# Shaping a minibinder for a bacterial pathogenicity locus protein

The target is a bacterial protein annotated as Pathogenicity locus, possibly a single domain of it. Its binding site combines hydrophobic side chains on helices with glycines and charged residues in loops. The binder is a 77-residue minibinder.

Target sequence: MSGQANNSGRPRAPRSPRNPQDLRTIPGVGPSLAKDLVDLGFCRVSQLQGADPEQMYRRLCALRGGHIDRCVLYVFRCAVYYAGSDEPDPALLRWWAWKDRLGPGRACTEVSR

Starting binder: QPYDGFSQMYYEFYRLYKKKGLSIKDTLKVFELSIEEMLEIVNDYLKSLERGYFKSYNKDEIIELLKEIKKILEENQ

Here is the predicted structure of the unmutated complex.
Amino acid sequence: MSGQANNSGRPRAPRSPRNPQDLRTIPGVGPSLAKDLVDLGFCRVSQLQGADPEQMYRRLCALRGGHIDRCVLYVFRCAVYYAGSDEPDPALLRWWAWKDRLGPGRACTEVSR
Amino acid sequence: QPYDGFSQMYYEFYRLYKKKGLSIKDTLKVFELSIEEMLEIVNDYLKSLERGYFKSYNKDEIIELLKEIKKILEENQ
Repeated sequence: MSGQANNSGRPRAPRSPRNPQDLRTIPGVGPSLAKDLVDLGFCRVSQLQGADPEQMYRRLCALRGGHIDRCVLYVFRCAVYYAGSDEPDPALLRWWAWKDRLGPGRACTEVSR
Repeated sequence: QPYDGFSQMYYEFYRLYKKKGLSIKDTLKVFELSIEEMLEIVNDYLKSLERGYFKSYNKDEIIELLKEIKKILEENQ
């Protein structure tokens, strides 16, 4: 059943996206931050793999013309971690855990160096 | 469009504390945050909203919510 936007207007259960590459599967990412990620050039979760969340935040601030809430940076750190993890630590899927923790784009042990 | 992503945490905090009546200790335990940590996050968001960097249909409501959460946290420090 592709469309749950039915013409009857009947109540619907929350439609869970079955696409794990949908940006809104990322913790803390709703419609607004998903649009922000698209504006930064990311349309799928896998494209965040190896991205630099500090750079993403700086680019977004530049794109929007000013300082943006630091929690967006924390969500970006979490998002890059989420995208690069096969079995993520549930504690690190809470975006606020990234307030004092640098994003994963720093590790030198990855293939990307 | 509405600013709904990470703001959900603040609505959930308020719901747990004010609607479900959890203690401040039990509410903060859900998020694994100290009062100090939660205050820092709330204050940063308030500052950003006051500077006008976000476009939100519910900006005034979000500010009011954050100010109430701030008061709750300060009363329990």

The target's helices present L33, C71, V72, V75, W95 and W96, while its loops supply G28 to G30, G65 to D69, R94, K99 and D100. All structures and outcomes here come from computation, and none has been measured in an experiment. Each mutant is made from the best design so far and compared with it.

## 1. I41K

What happens when I41K puts a lysine in the binder's third helix?

Predicted affinity decreases. The isoleucine rests against target K99, whereas the mutant cannot be placed reliably on the target. A positive charge beside another lysine is a plausible cause. The starting design stays.

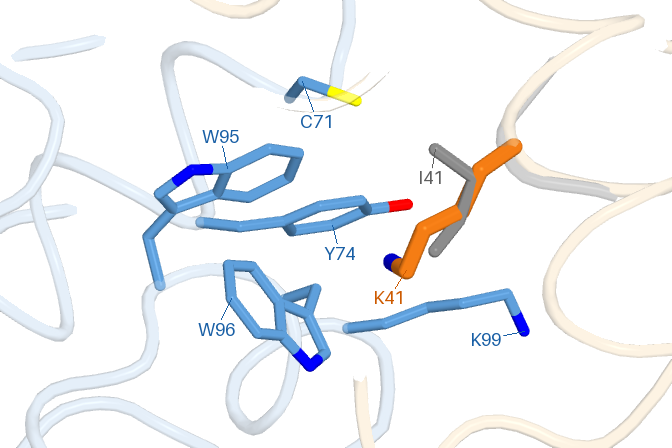
I41K laid onto the earlier pose, with the old side chain gray, the new one orange, and target C71, Y74, W95, W96 and K99 blue. The close-ups each come from a single predicted structure, whose polar contacts are dashed; the discussion ignores those that don't recur across predictions.

## 2. F6Y/F54I

How does the binder fare with F6Y/F54I, in its first helix and a loop?

Predicted affinity increases, making this the best design so far. Like the phenylalanine, Y6 forms a backbone-to-backbone hydrogen bond with target G28 and nestles among target L33, C71, V72, V75 and W95. It also hydrogen-bonds to target D69, as its added hydroxyl allows. Binder position 54 loses contact with target D69 and V72. The new bond may explain the gain, but neither swap is tested alone.

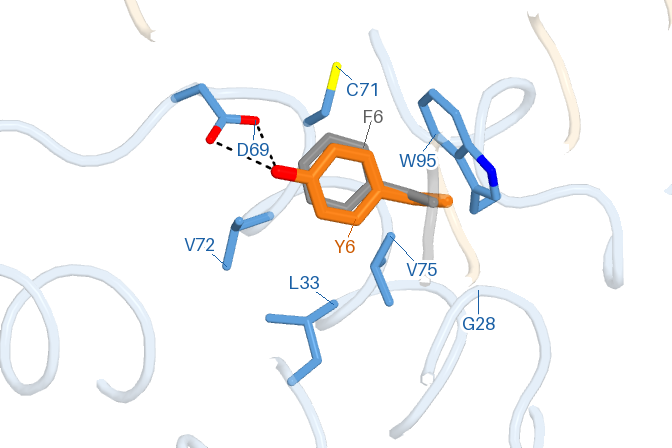
F6Y among target G28, L33, D69, C71, V72, V75 and W95.

## 3. L33K/E40Y

What follows from L33K/E40Y, in a binder loop and the third helix?

Predicted affinity decreases sharply, and both swaps are dropped. Beforehand, binder L33 leans on target W96 and binder E40 forms a salt bridge with target K99. The mutant has no dependable pose, so the loss of either interaction, or both, could be responsible.

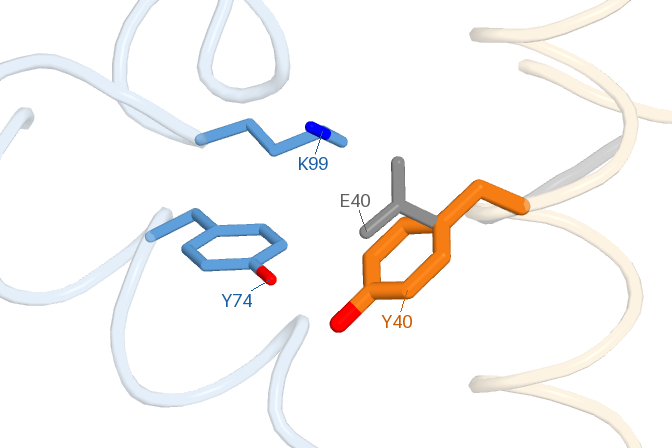
E40Y laid onto the earlier pose, beside target Y74 and K99.

## 4. Y6L/K55T

What does Y6L/K55T do in the first helix and a loop?

The pair decreases predicted affinity and is set aside. Leucine still touches target L33, C71 and W95, but loses V72, V75 and the hydrogen bonds to G28 and D69. Binder Y10 and L33 also part from the target's tryptophans. Position 55 only grazes target S32 either way, so the missing tyrosine is the likelier cause.

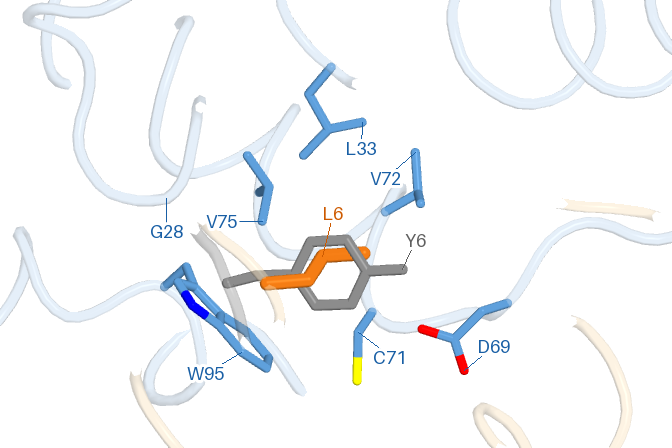
Y6L with target G28, L33, D69, C71 and W95.

## 5. E32S/D44L

What comes of replacing two of the binder's acidic residues with E32S/D44L?

A large decrease in predicted affinity rules the pair out. Loop residue E32 forms a salt bridge with target R94, and D44, in the third helix, hydrogen-bonds to the backbone of target R70. Serine lacks the charge and leucine the acceptor for these interactions, but the mutant's placement is uncertain and the two effects cannot be separated.

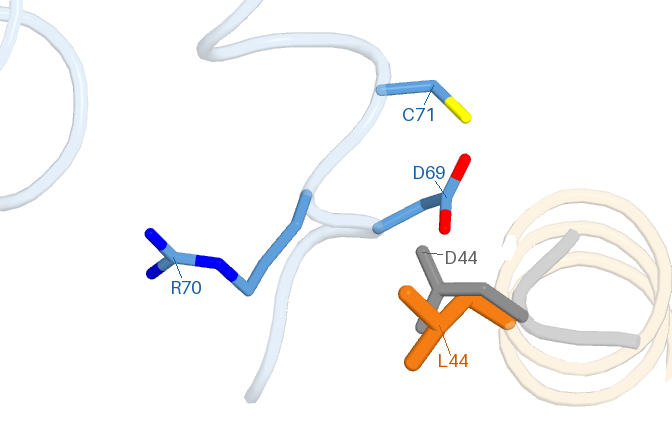
D44L near target D69, R70 and C71.

## 6. Y6A

How does the first helix respond to Y6A?

Predicted affinity decreases, so Y6 stays. Alanine keeps the backbone bond to target G28 and still meets W95, now with a backbone hydrogen bond too. However, it no longer reaches target L33, D69, C71, V72 or V75, and binder Y10 loses target W95. Backbone bonds apparently cannot make up for a ring that fills this pocket.

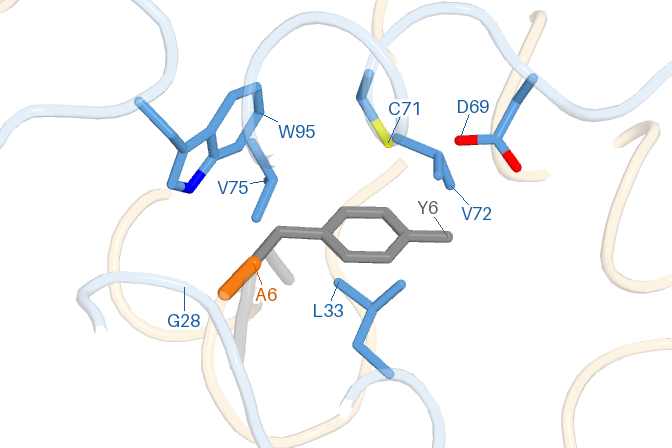
Y6A amid target G28, L33, D69, C71, V72, V75 and W95.

## 7. I41M

What happens when I41M puts a methionine in the third helix?

Predicted affinity increases greatly, and the swap is carried forward. Isoleucine touches only target K99, while methionine also reaches C71 and W95. Its longer, flexible, uncharged side chain probably fits a hydrophobic surface that branched isoleucine misses and charged lysine does not suit. Elsewhere, binder K55 gains a backbone hydrogen bond with target S32.

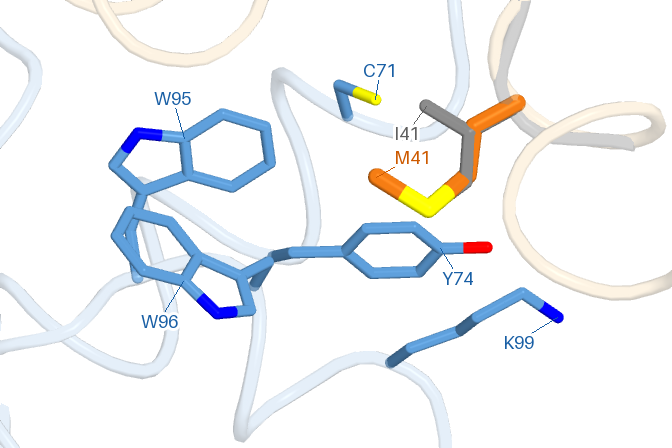
I41M, with the old binder laid onto the new pose, near target C71, W95 and K99.

## 8. Y10M

And what if a methionine enters the first helix through Y10M?

Predicted affinity decreases steeply, and the tyrosine is retained. Y10 lies against target W95, and no trustworthy pose emerges for the mutant. An aromatic ring may suit the tryptophan better or support the binder's own fold, though this contact alone hardly explains so large an effect.

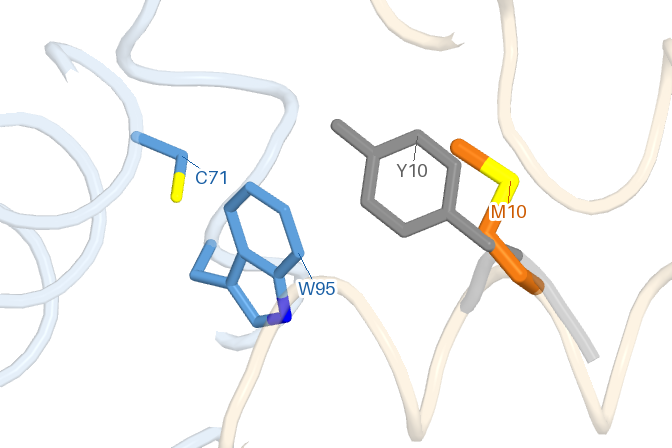
Y10M beside target C71 and W95.

## 9. G5D/Y45K

How do the charges introduced by G5D/Y45K, in a loop and the third helix, affect the binder?

They decrease predicted affinity substantially and are discarded. Where G5 only brushes target G28 to G30, D5 hydrogen-bonds to the G30 backbone. K45 touches target D69, as the tyrosine does. The cost may lie elsewhere, since binder Y10 loses target W95 and binder Y53 loses target G66.

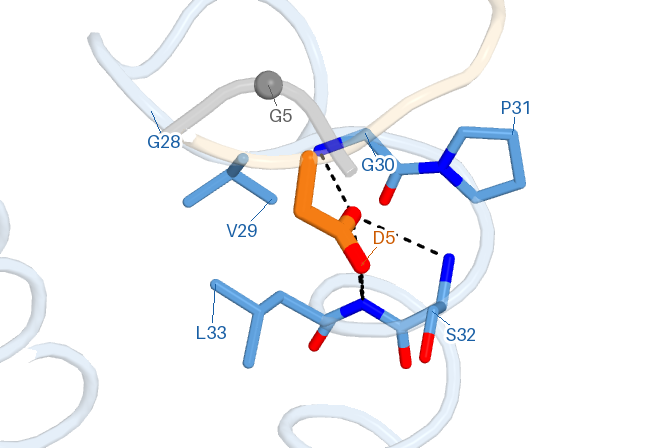
G5D along target G28 to L33.

## 10. Y45H

What results when Y45H exchanges one ring for another in the third helix?

The result is a decrease in predicted affinity, so Y45 remains. Both rings sit against target D69, and the contacts do not explain the difference.

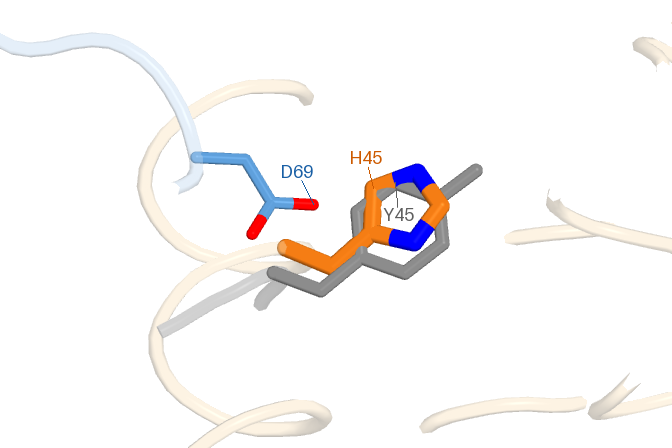
Y45H next to target D69.

## 11. G5L

What does G5L do just ahead of the first helix?

It decreases predicted affinity and is not kept. Leucine presses on target P14, G28, V29 and G30, far more contact than glycine makes, but the whole binder shifts. Although binder Y11 gains target R10, binder Y10, Y53 and K55 lose their interactions with target W95, G66 and S32, respectively. Local packing seems to come at the expense of the wider fit.

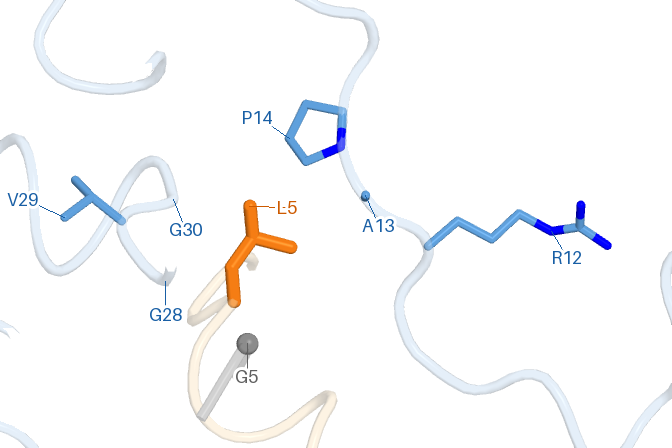
G5L with target P14, G28, V29 and G30.

## 12. E37D/K47Y

How does E37D/K47Y, with both swaps in the third helix, compare?

Predicted affinity increases, and this mutant becomes the best design so far. The shorter D37 adds a salt bridge to the existing contact with target K99, while remaining near the like charge of target D100. Y47 lies against target H67, whereas the lysine has no lasting partner, and binder S48 and Y53 now engage H67 too. Either swap, or both, could supply the gain.

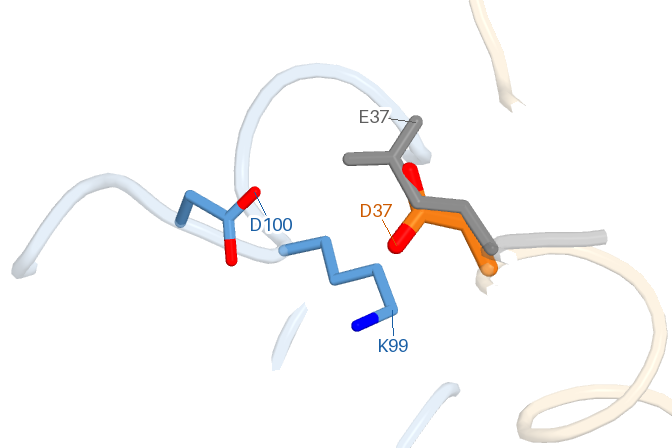
E37D beside target K99 and D100.

## 13. V30M/E40I

What is the effect of V30M/E40I, in the second and third helices?

Predicted affinity is about unchanged, and the mutant is not adopted. Binder position 30 keeps its backbone hydrogen bond with target R94. I40 gives up the salt bridge to target K99, which binder M41 also stops touching. Binder D37 moves away from target D100, and that relief of repulsion may offset the losses.

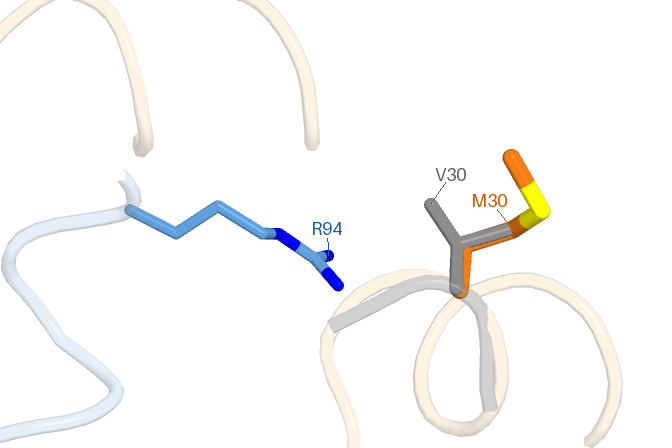
V30M next to target R94.

## 14. Y47W/Y57R

What happens when Y47W/Y57R replaces binder tyrosines in the third helix and a loop?

Predicted affinity holds roughly steady, so the best design so far stands. Tryptophan takes over the contact with target H67, though binder S48 and Y53 lose theirs. Binder position 57 lets go of target P31. This suggests that either aromatic ring can serve at position 47.

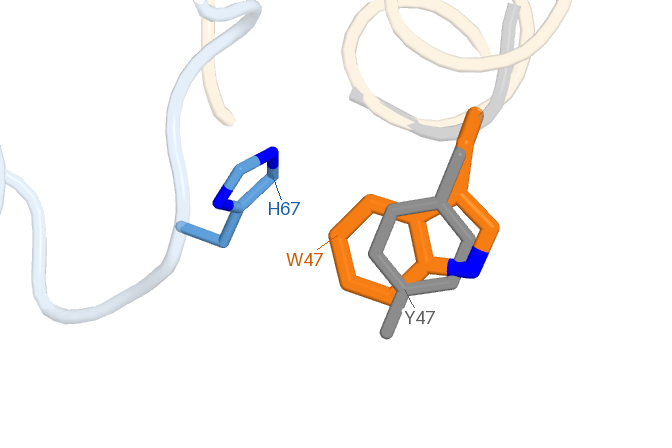
Y47W against target H67.

## 15. Y45K/S56E

Where does Y45K/S56E, in the third helix and the following loop, leave the binder?

There is little change in predicted affinity, and neither swap is kept. K45 still touches target D69 but loses a backbone hydrogen bond to it, and E56 gives up a faint contact with target S32. Binder Y10 and Y57 lose target W95 and P31. Compared with mutant 9, this suggests that the effect of Y45K depends on the surrounding sequence.

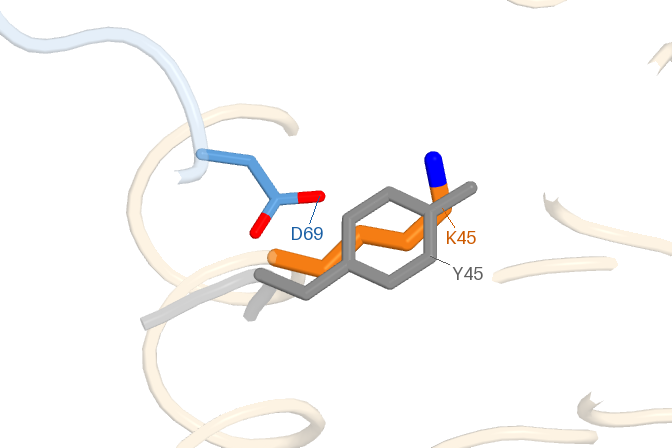
Y45K beside target D69.

## 16. S48K/Y57E

What does S48K/Y57E bring to the same helix and loop?

It brings a large decrease in predicted affinity and is rejected. S48 hydrogen-bonds to the backbone of target H67 and D69, while lysine bonds to that of I68 instead. Binder D44 loses target H67, Y10 loses target W95, and E57 leaves target P31. Since mutant 14 tolerates losing P31, the likelier cause is a long side chain where a small hydroxyl fits.

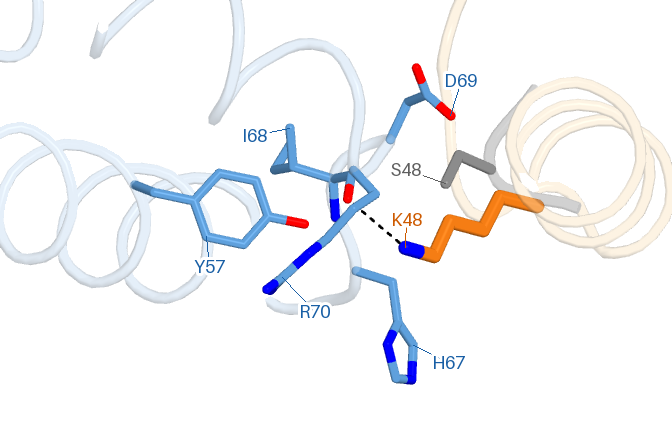
S48K near target H67, I68, D69 and R70.

## 17. G5D/Y53L

How do the two loop swaps G5D/Y53L fare together?

Predicted affinity stays about level, and the best design so far is retained. Unlike glycine, D5 hydrogen-bonds to the backbone of target G30, S32 and L33 and to the S32 side chain. L53 keeps target G66 but loses H67, and binder Y45 and S48 lose hydrogen bonds to target D69 and H67, respectively. Added hydrogen bonds need not yield a net gain.

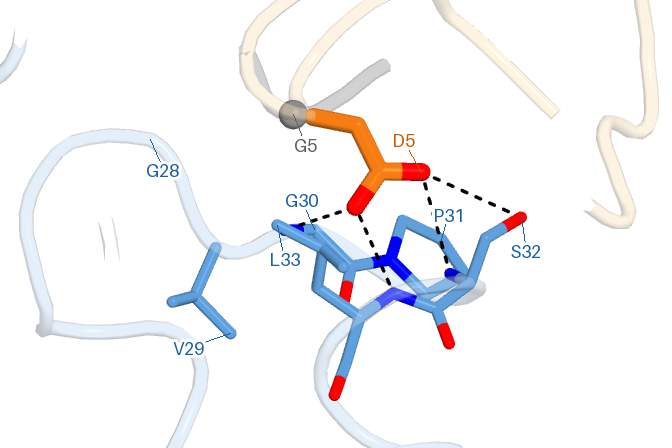
G5D with target G30, P31, S32 and L33.

## 18. M9I/Y53L

What if that loop swap is paired with one in the first helix, as M9I/Y53L?

Predicted affinity barely moves, and the pair is not carried forward. Isoleucine covers target W95 and W96 as methionine does. L53 again keeps only target G66, the same Y45 and S48 bonds disappear, and binder Y10 loses target W95. Both positions appear to tolerate these hydrophobic replacements.

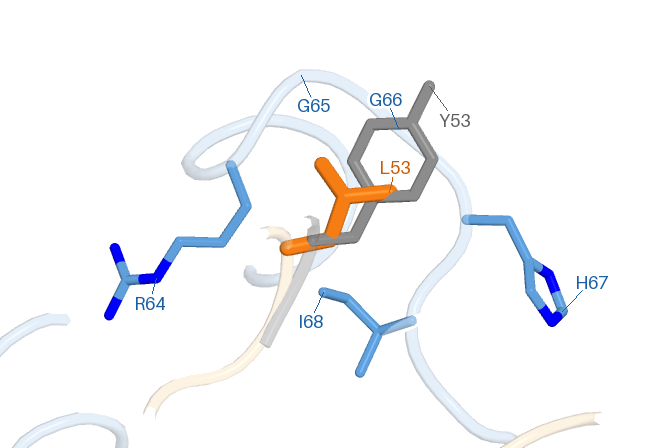
Y53L along target R64 to I68.

## The final design

The best design overall is mutant 12, which carries F6Y/E37D/I41M/K47Y/F54I. Its predicted affinity is far higher than that of the start, and its interface is modelled with confidence.

Final sequence: QPYDGYSQMYYEFYRLYKKKGLSIKDTLKVFELSIEDMLEMVNDYLYSLERGYIKSYNKDEIIELLKEIKKILEENQ

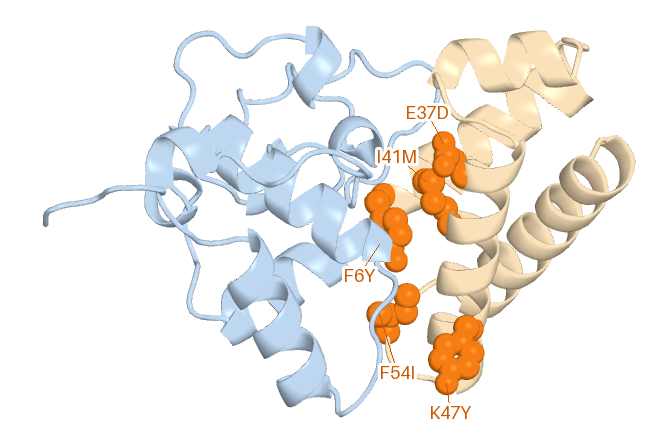
The final complex, with the target pale blue, the binder pale orange and side chains that differ from the start as orange spheres.

## What this target wants

The predictions favor a hydrophobic center built on binder positions 6 and 41. Tyrosine at 6 fills the pocket formed by target L33, C71, V72, V75 and W95 while bonding to D69, and methionine at 41 spans target C71, W95 and K99. Binder Y10 is best retained, joining M9, F31 and L33 in covering the target's W95 and W96.

Around this center, they favor an acidic residue facing target K99, as binder D37 does. Along target H67 to R70, the preferred set is aspartate at 44, tyrosine at 45, an aromatic ring at 47 and a small serine at 48, although much of that evidence comes from paired swaps. Binder positions 9, 30, 40, 53 and 57 accept some variation.

The predictions argue against a smaller side chain at 6, lysine at 41, methionine at 10, histidine at 45 and a bulky leucine at 5. They also disfavor the pairs L33K/E40Y, E32S/D44L, G5D/Y45K and S48K/Y57E, each of which changes the charges the binder presents to the site.